User: The target is a nucleoside 2-deoxyribosyltransferase-like protein: MTSFFLAGLMQGSRDGNDTADQSYRGDLRDLILAHRPQATIFDPGELMAQWLSADADELRRSHGELATASVLTRTRLAPPVNRLITTFHDLVGLAATADVCVAWLPGHEASMGTAVEMYAAHQAGRHVVAITEMRQNLAVLATATHIVPTLAAFAELLASGALDA

The starting design is a 64-residue minibinder: SSESPVPIFARKMRKSLEIKDPEELEKMKKEIIQFVKDNPEVAESLKMTLEQAEEFIERHFKRR

Computed backbone of the complex, before any changes:
């Protein structure tokens, strides 16, 4: 049973809790399940919300307050921010344990969180598929096993059997 | 209060990537399988049956 981790653009270059449209996760899930009906799909946005649900308001507030400081020191971050960081590390760990890390990076919009997830999966020797037009980006080239420009091209890659482990 | 077992599972899997000794790898694999058996909400939260979770763990350690 093949497992997939849905890395992809969330915050990107945005500030605070502002995120890009997340409907692609539904499209990716549907497309993967159409080709692999028994696939396990890890959605880090869904998992983060679930893992942090008890303290969501405190975490949102503490994260938002980071924008008001002129200097941020890693060792002096508030406990709720440290919980966010630990959660991020643990989700990056899942990217490295899944069979396939799928990075949604539409057009030319970069994502630092996605790059960390791709690198972790690359280091663990997993398939890393970048769905992006940034085929000349060094971070994409250095971490992706496959670079495709569209969801349709990703569907062809799935059907080809190239991602079977 | 105490941390949910689901993030703990993810952390154990992440830390296993640092282990190189085959005997330590086998011990860690068995420990993680037992942890999932002892904490059924792990598999539930990851939308897996126990059998699927065990297979996921086995595949991870074989690829190491």

How does it sit?

Expert: The structures and binding effects described here are all computed, not measured. The binder's first helix lies along target Trp51, Asp90 and Leu94. Its fourth helix covers target Phe42 and Thr97 and forms salt bridges with Asp99.

User: What happens with phenylalanine in place of Leu17, lysine in place of Glu55 and glutamate in place of His60?

Expert: Leu17 grazes target Ala96, Glu55 rests on target Met1, and His60 meets target Thr97 and hydrogen-bonds to Arg126. Predicted binding is reduced. The design cannot be placed reliably, so the cause is unclear, and the start remains the parent sequence.

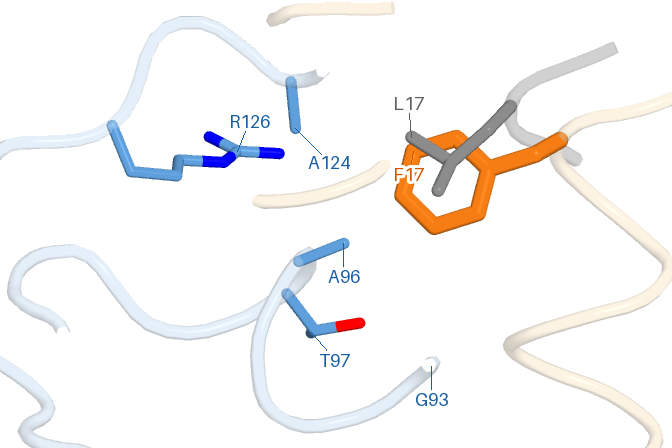
Phenylalanine replacing Leu17 near target Ala96 and Arg126, with the old side chain gray, the new one orange and target residues blue. Each close-up shows one of several predicted models, with close polar atoms joined by dashes; a bond that most other predictions lack is treated as absent in the text.

User: And methionine in place of Phe56, with glutamine in place of Arg63?

Expert: Phe56 lies against target Ser3, Phe42 and Thr97, while Arg63 pairs with target Asp99. The replacements are predicted to be tolerated, with no real gain, so neither is kept. Methionine still covers Phe42 and Thr97, and glutamine hydrogen-bonds to target Arg126, perhaps offsetting the lost salt bridge.

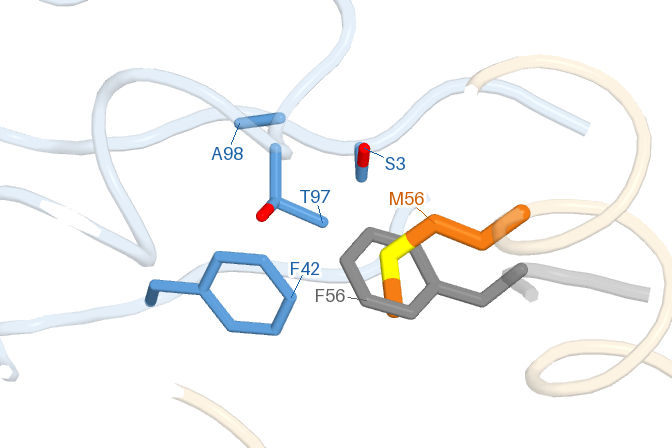
Methionine replacing Phe56 beside target Phe42 and Thr97.

User: What about isoleucine in place of Val6 and alanine in place of Pro7?

Expert: Both original residues lean on target Trp51. The modelled interaction gets weaker, and the pair is dropped. No dependable binding mode emerges to explain why.

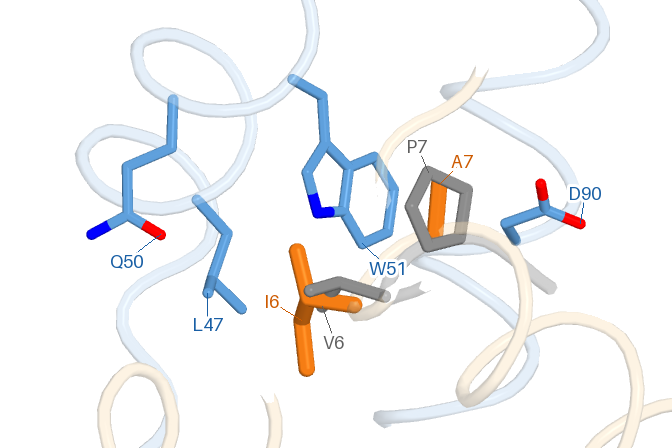
Isoleucine and alanine replacing Val6 and Pro7 near target Trp51.

User: Glutamate in place of Arg11 and serine in place of Phe56?

Expert: Arg11 forms a salt bridge with target Asp90, and Phe56 covers target Phe42. This design is predicted to be severely damaging to binding and is discarded. Its placement is uncertain, but an acid facing Asp90 and a lost hydrophobic ring are both plausible costs.

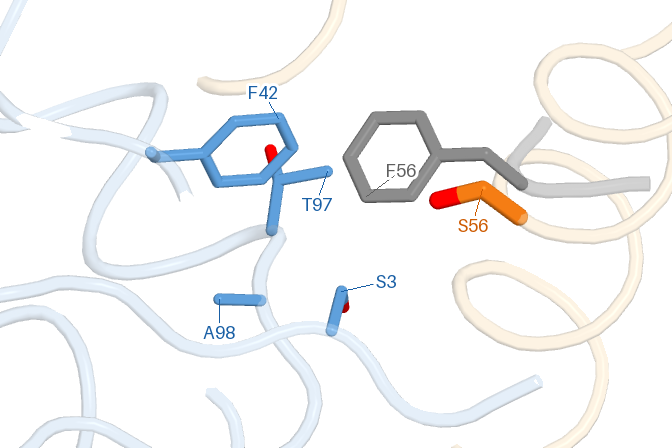
Serine replacing Phe56 beside target Ser3, Phe42 and Thr97.

User: How about leucine in place of both Arg14 and Phe56, plus lysine in place of Glu55?

Expert: Arg14 touches target His89 and Gly93 and pairs with Asp90, while Glu55 and Phe56 meet target Met1 and Phe42, respectively. Predicted binding is reduced, so the parent sequence stays. Losing the salt bridge may matter, though there is no trustworthy structure to show it.

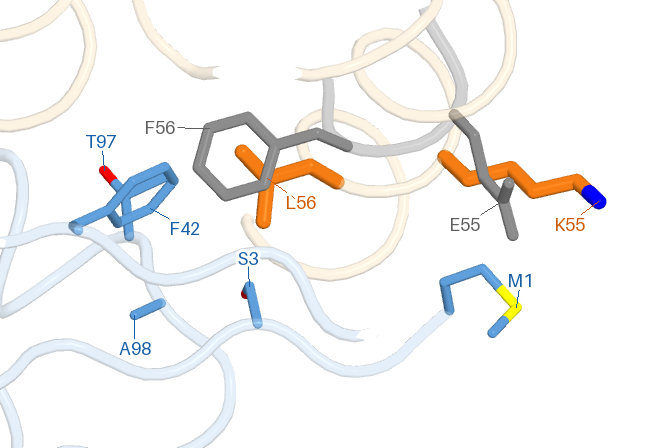
Lysine and leucine replacing Glu55 and Phe56 near target Met1 and Phe42.

User: What does glycine in place of Ser45 do?

Expert: Ser45, in the third helix, only brushes target Leu47 and Gln50. The modelled interaction gets much stronger, making this the parent sequence. Glycine touches the same residues just as lightly, so contacts do not explain the gain. It may let the backbone settle more comfortably before the next loop.

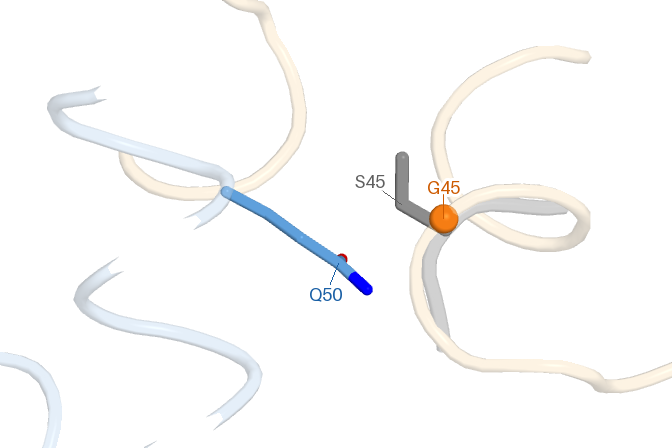
Glycine replacing Ser45 near target Gln50.

User: Glutamine in place of Pro7, arginine in place of Leu17 and lysine in place of Arg59?

Expert: Pro7 sits on target Trp51, Leu17 skims target Gly93 and Ala96, and Arg59 pairs with target Asp99. The combination is predicted to be advantageous and is carried forward. Gln7 keeps Trp51 and adds hydrogen bonds to target Thr87 and Asp90. Arg17 bonds to target Thr97 and the Gly93 backbone, and Lys59 preserves the salt bridge. The new hydrogen bonds probably help, though the credit cannot be divided.

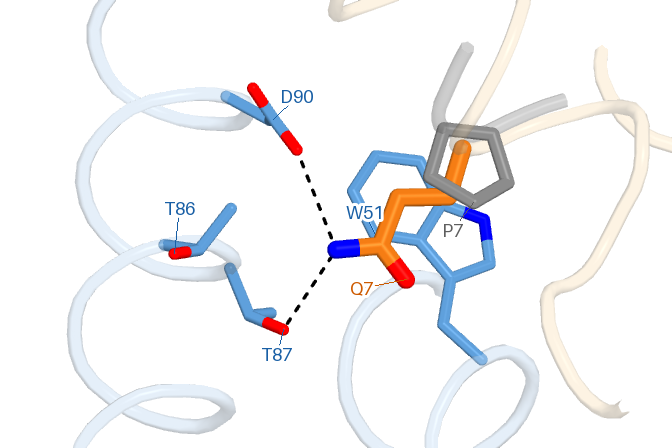
Glutamine replacing Pro7 among target Trp51, Thr87 and Asp90.

User: What of alanine in place of Val6, serine in place of Arg14 and lysine in place of Gln52?

Expert: Val6 contacts target Trp51, Arg14 pairs with target Asp90, and Gln52 lightly touches target Met1 and Gln38. Predicted binding is reduced, and the design is set aside. Ala6 retains Trp51 and Lys52 bonds to Gln38, but Ser14 reaches only target Gly93, and binder Arg17 loses its hydrogen bonds. The missing salt bridge is a likely cost.

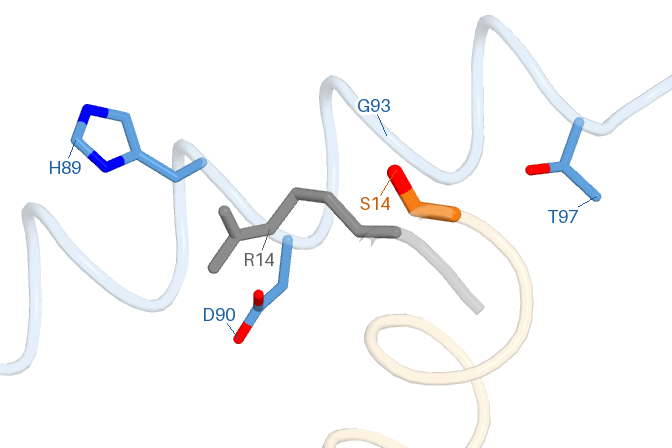
Serine replacing Arg14 near target His89, Asp90 and Gly93.

User: And alanine in place of Val6 with phenylalanine in place of Arg17?

Expert: Val6 meets target Trp51, and Arg17 hydrogen-bonds to target Gly93 and Thr97. Predicted binding is improved, and both replacements join the parent sequence. Ala6 still touches Trp51, while Phe17 rests on target Ala96. Nonpolar cover may suit that spot better than hydrogen bonds, but either replacement could be responsible.

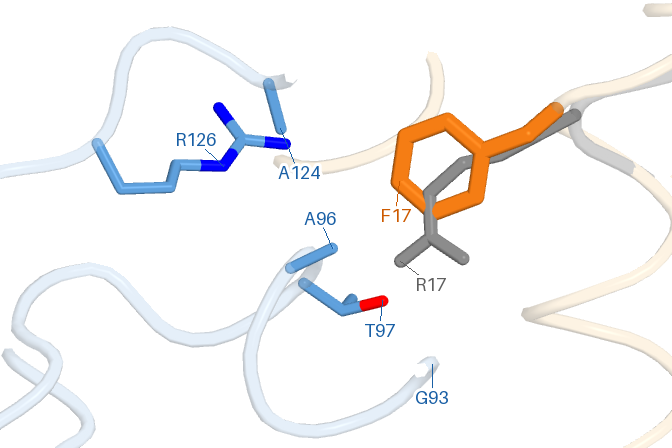
Phenylalanine replacing Arg17 near target Gly93, Ala96 and Thr97.

User: Serine in place of Gln7 and valine in place of Phe56?

Expert: Gln7 bonds to target Thr87 and Asp90, and Phe56 spans target Ser3, Phe42 and Thr97. The modelled interaction gets weaker, so neither is adopted. Serine keeps only target Trp51, and valine scarcely reaches its neighbours. Both seem too short.

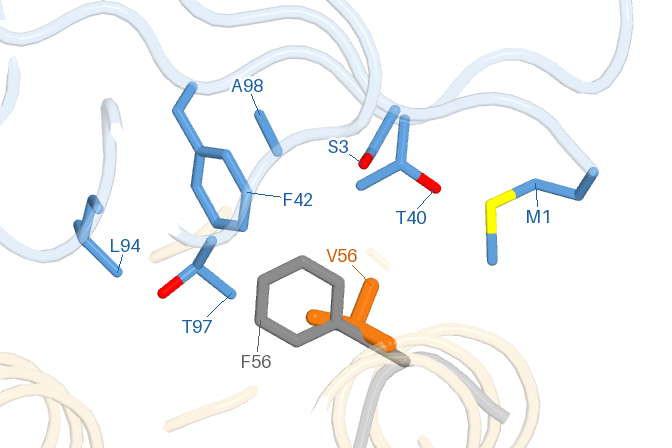
Valine replacing Phe56 near target Phe42 and Thr97.

User: What about phenylalanine in place of Ala10 and leucine in place of Phe56?

Expert: Ala10 nestles against target Trp51 and Leu94, and Phe56 covers the patch around target Phe42. Predicted binding is sharply reduced, leaving the parent sequence as it is. Leu56 holds only Phe42. Phe10 reaches target Asp90, which loses its bonds to binder Gln7 and Arg11, suggesting that the ring crowds them out.

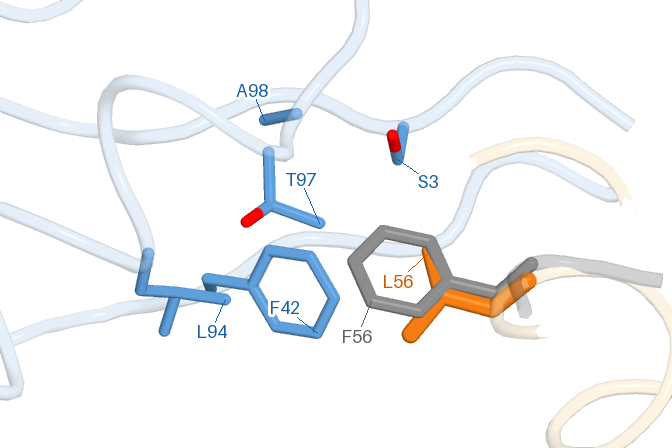
Leucine replacing Phe56 near target Ser3, Phe42 and Thr97.

User: Histidine in place of Gln7, arginine in place of Lys47 and glutamate in place of Lys59?

Expert: Gln7 bonds to target Thr87 and Asp90, Lys47 pairs with target Glu46, and Lys59 engages target Asp99 and the Met1 backbone. These replacements are predicted to be highly damaging and are not kept. His7 loses the Thr87 hydrogen bond, Arg47 keeps its salt bridge but presses against positively charged target Arg29, and Glu59 makes no lasting contact. Repulsion probably contributes.

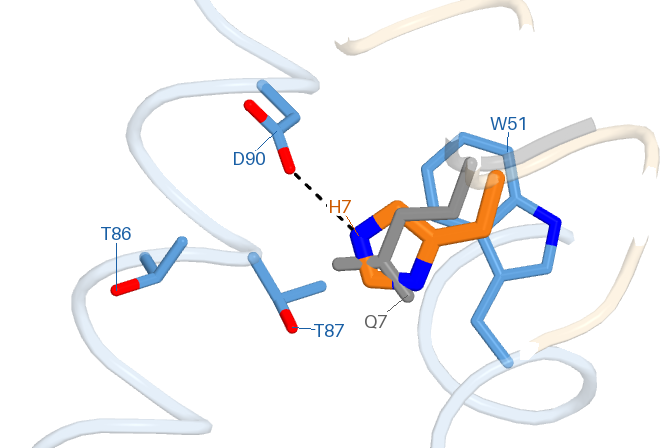
Histidine replacing Gln7 among target Trp51, Thr87 and Asp90.

User: How do leucine in place of Phe17 and histidine in place of Phe56 fare?

Expert: Phe17 lies on target Ala96, and Phe56 on target Ser3, Phe42 and Thr97. The modelled interaction gets weaker, and both phenylalanines stay. Leu17 hardly meets Ala96, while His56 bonds to Thr97 but loses Ser3. A new hydrogen bond apparently cannot make up for less nonpolar contact.

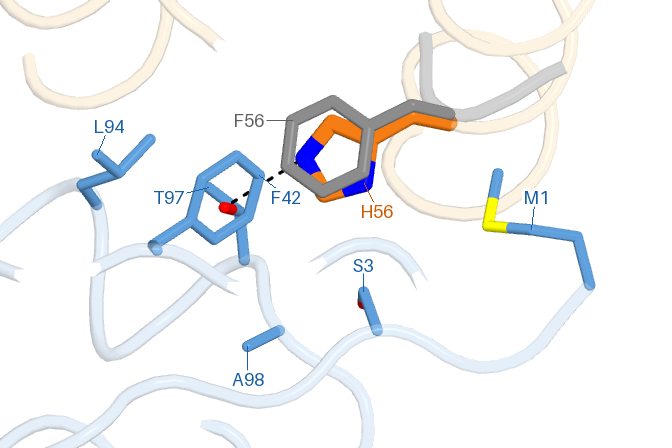
Histidine replacing Phe56 beside target Phe42 and Thr97.

User: Phenylalanine in place of His60, on its own?

Expert: His60 rests against target Thr97. Predicted binding is greatly reduced, so histidine is retained. Phenylalanine touches Thr97 too, leaving the loss unexplained by contacts. A polar ring may better suit this spot near target Arg126.

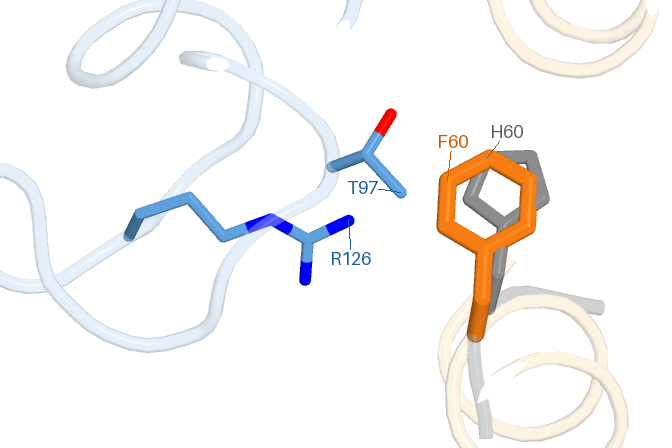
Phenylalanine replacing His60 near target Thr97 and Arg126.

User: And leucine in place of Gln7?

Expert: Gln7 lies on target Trp51 and bonds to Thr87 and Asp90. The replacement is predicted to be damaging and is passed over. Leucine touches Trp51 and Thr87, but its side chain cannot hydrogen-bond, which suggests that glutamine's amide matters.

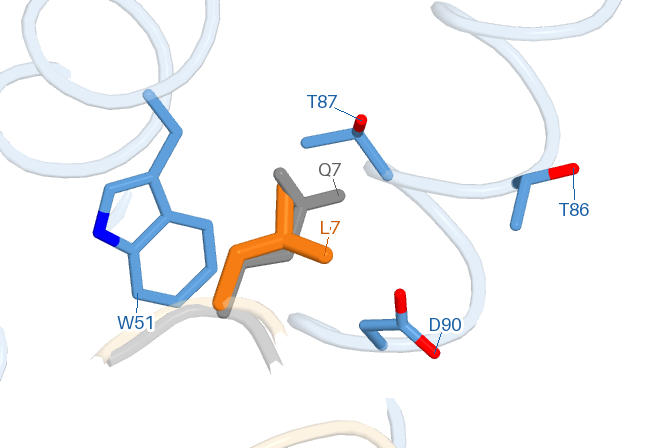
Leucine replacing Gln7 among target Trp51, Thr87 and Asp90.

User: Histidine in place of Arg14 and tryptophan in place of His60?

Expert: Arg14 pairs with target Asp90, and His60 contacts target Thr97. The modelled interaction gets far weaker, and the parent sequence stands. The binder's position is uncertain, but a lost charge and a bulkier ring could both hurt.

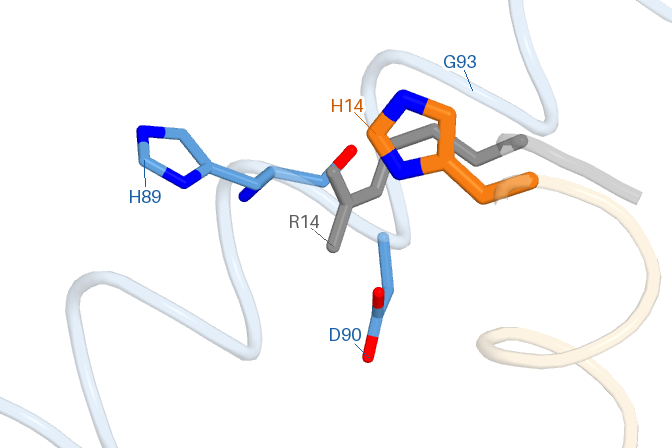
Histidine replacing Arg14 near target His89, Asp90 and Gly93.

User: What about lysine in place of Phe17, serine in place of Gly45 and tyrosine in place of Lys59?

Expert: Phe17 covers target Ala96, Gly45 skims target Leu47 and Gln50, and Lys59 holds target Asp99 and Met1. Predicted binding is heavily reduced, so none is retained. All the new residues make only glancing contact, and binder Glu55 also leaves Met1. The lost salt bridge and the reversal of the helpful glycine replacement are likely causes.

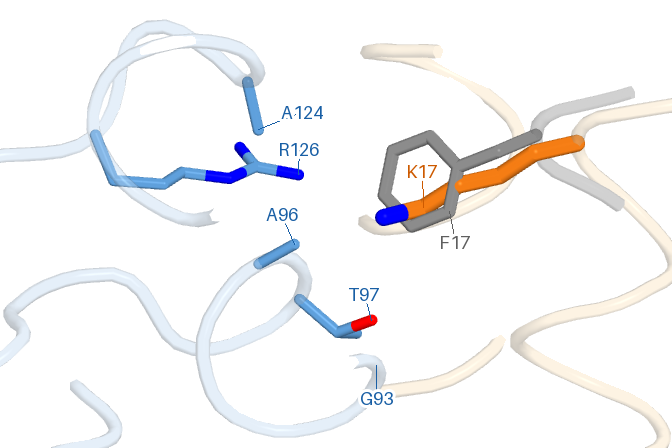
Lysine replacing Phe17 near target Ala96 and Thr97.

User: Aspartate in place of Glu55, glutamate in place of Phe56 and tryptophan in place of Arg63?

Expert: Glu55 bonds to the target's Met1 backbone, Phe56 covers target Phe42, and Arg63 pairs with target Asp99. The set is predicted to be damaging and is left out. Asp55 loses its hydrogen bond, and Trp63 keeps only target Arg126. Glu56 bonds to target Ser3 but brings negative charge near Asp99, probably an added penalty.

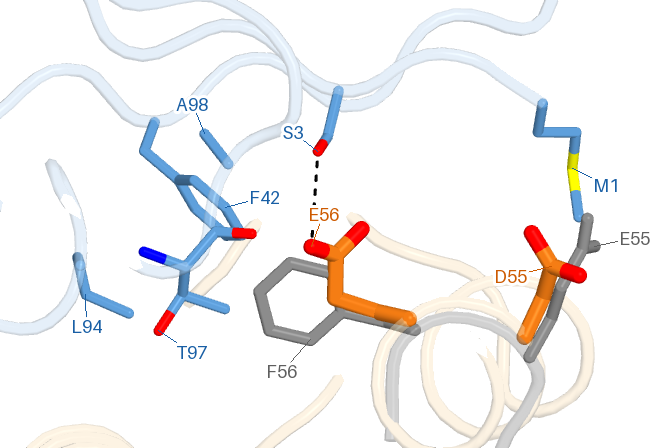
Aspartate and glutamate replacing Glu55 and Phe56 near target Met1, Ser3 and Phe42.

User: Which design comes out best?

Expert: The one that differs from the start by Ala6, Gln7, Phe17, Gly45 and Lys59. Its interface is modelled with confidence, and its predicted binding is greatly improved: SSESPAQIFARKMRKSFEIKDPEELEKMKKEIIQFVKDNPEVAEGLKMTLEQAEEFIEKHFKRR

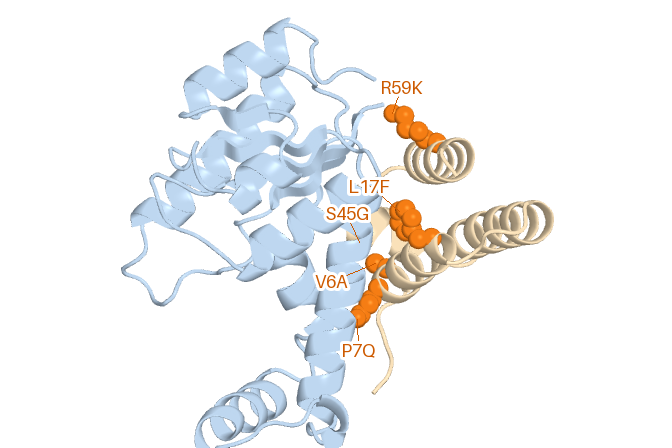
The final complex, with the target pale blue, the binder pale orange and side chains that differ from the start as orange spheres.

User: So what does this target want from a binder?

Expert: On the binder's first helix, the predictions favor small residues at 6 and 10 against target Trp51, glutamine at 7 for target Thr87 and Asp90, arginines at 11 and 14 for Asp90, and phenylalanine at 17 over target Ala96. They also favor glycine at 45.

On the fourth helix, they favor a large hydrophobic residue at 56 over target Phe42, histidine at 60 against target Thr97, and positive charge toward target Asp99, especially at 59. Position 63 seems more forgiving.

They argue against acids facing target Asp90 or Asp99, bulk at binder position 10, small or polar residues at 56, and phenylalanine or tryptophan at 60. The evidence is most direct for positions 7, 45 and 60, where replacements appear alone; the rest is inferred from combinations.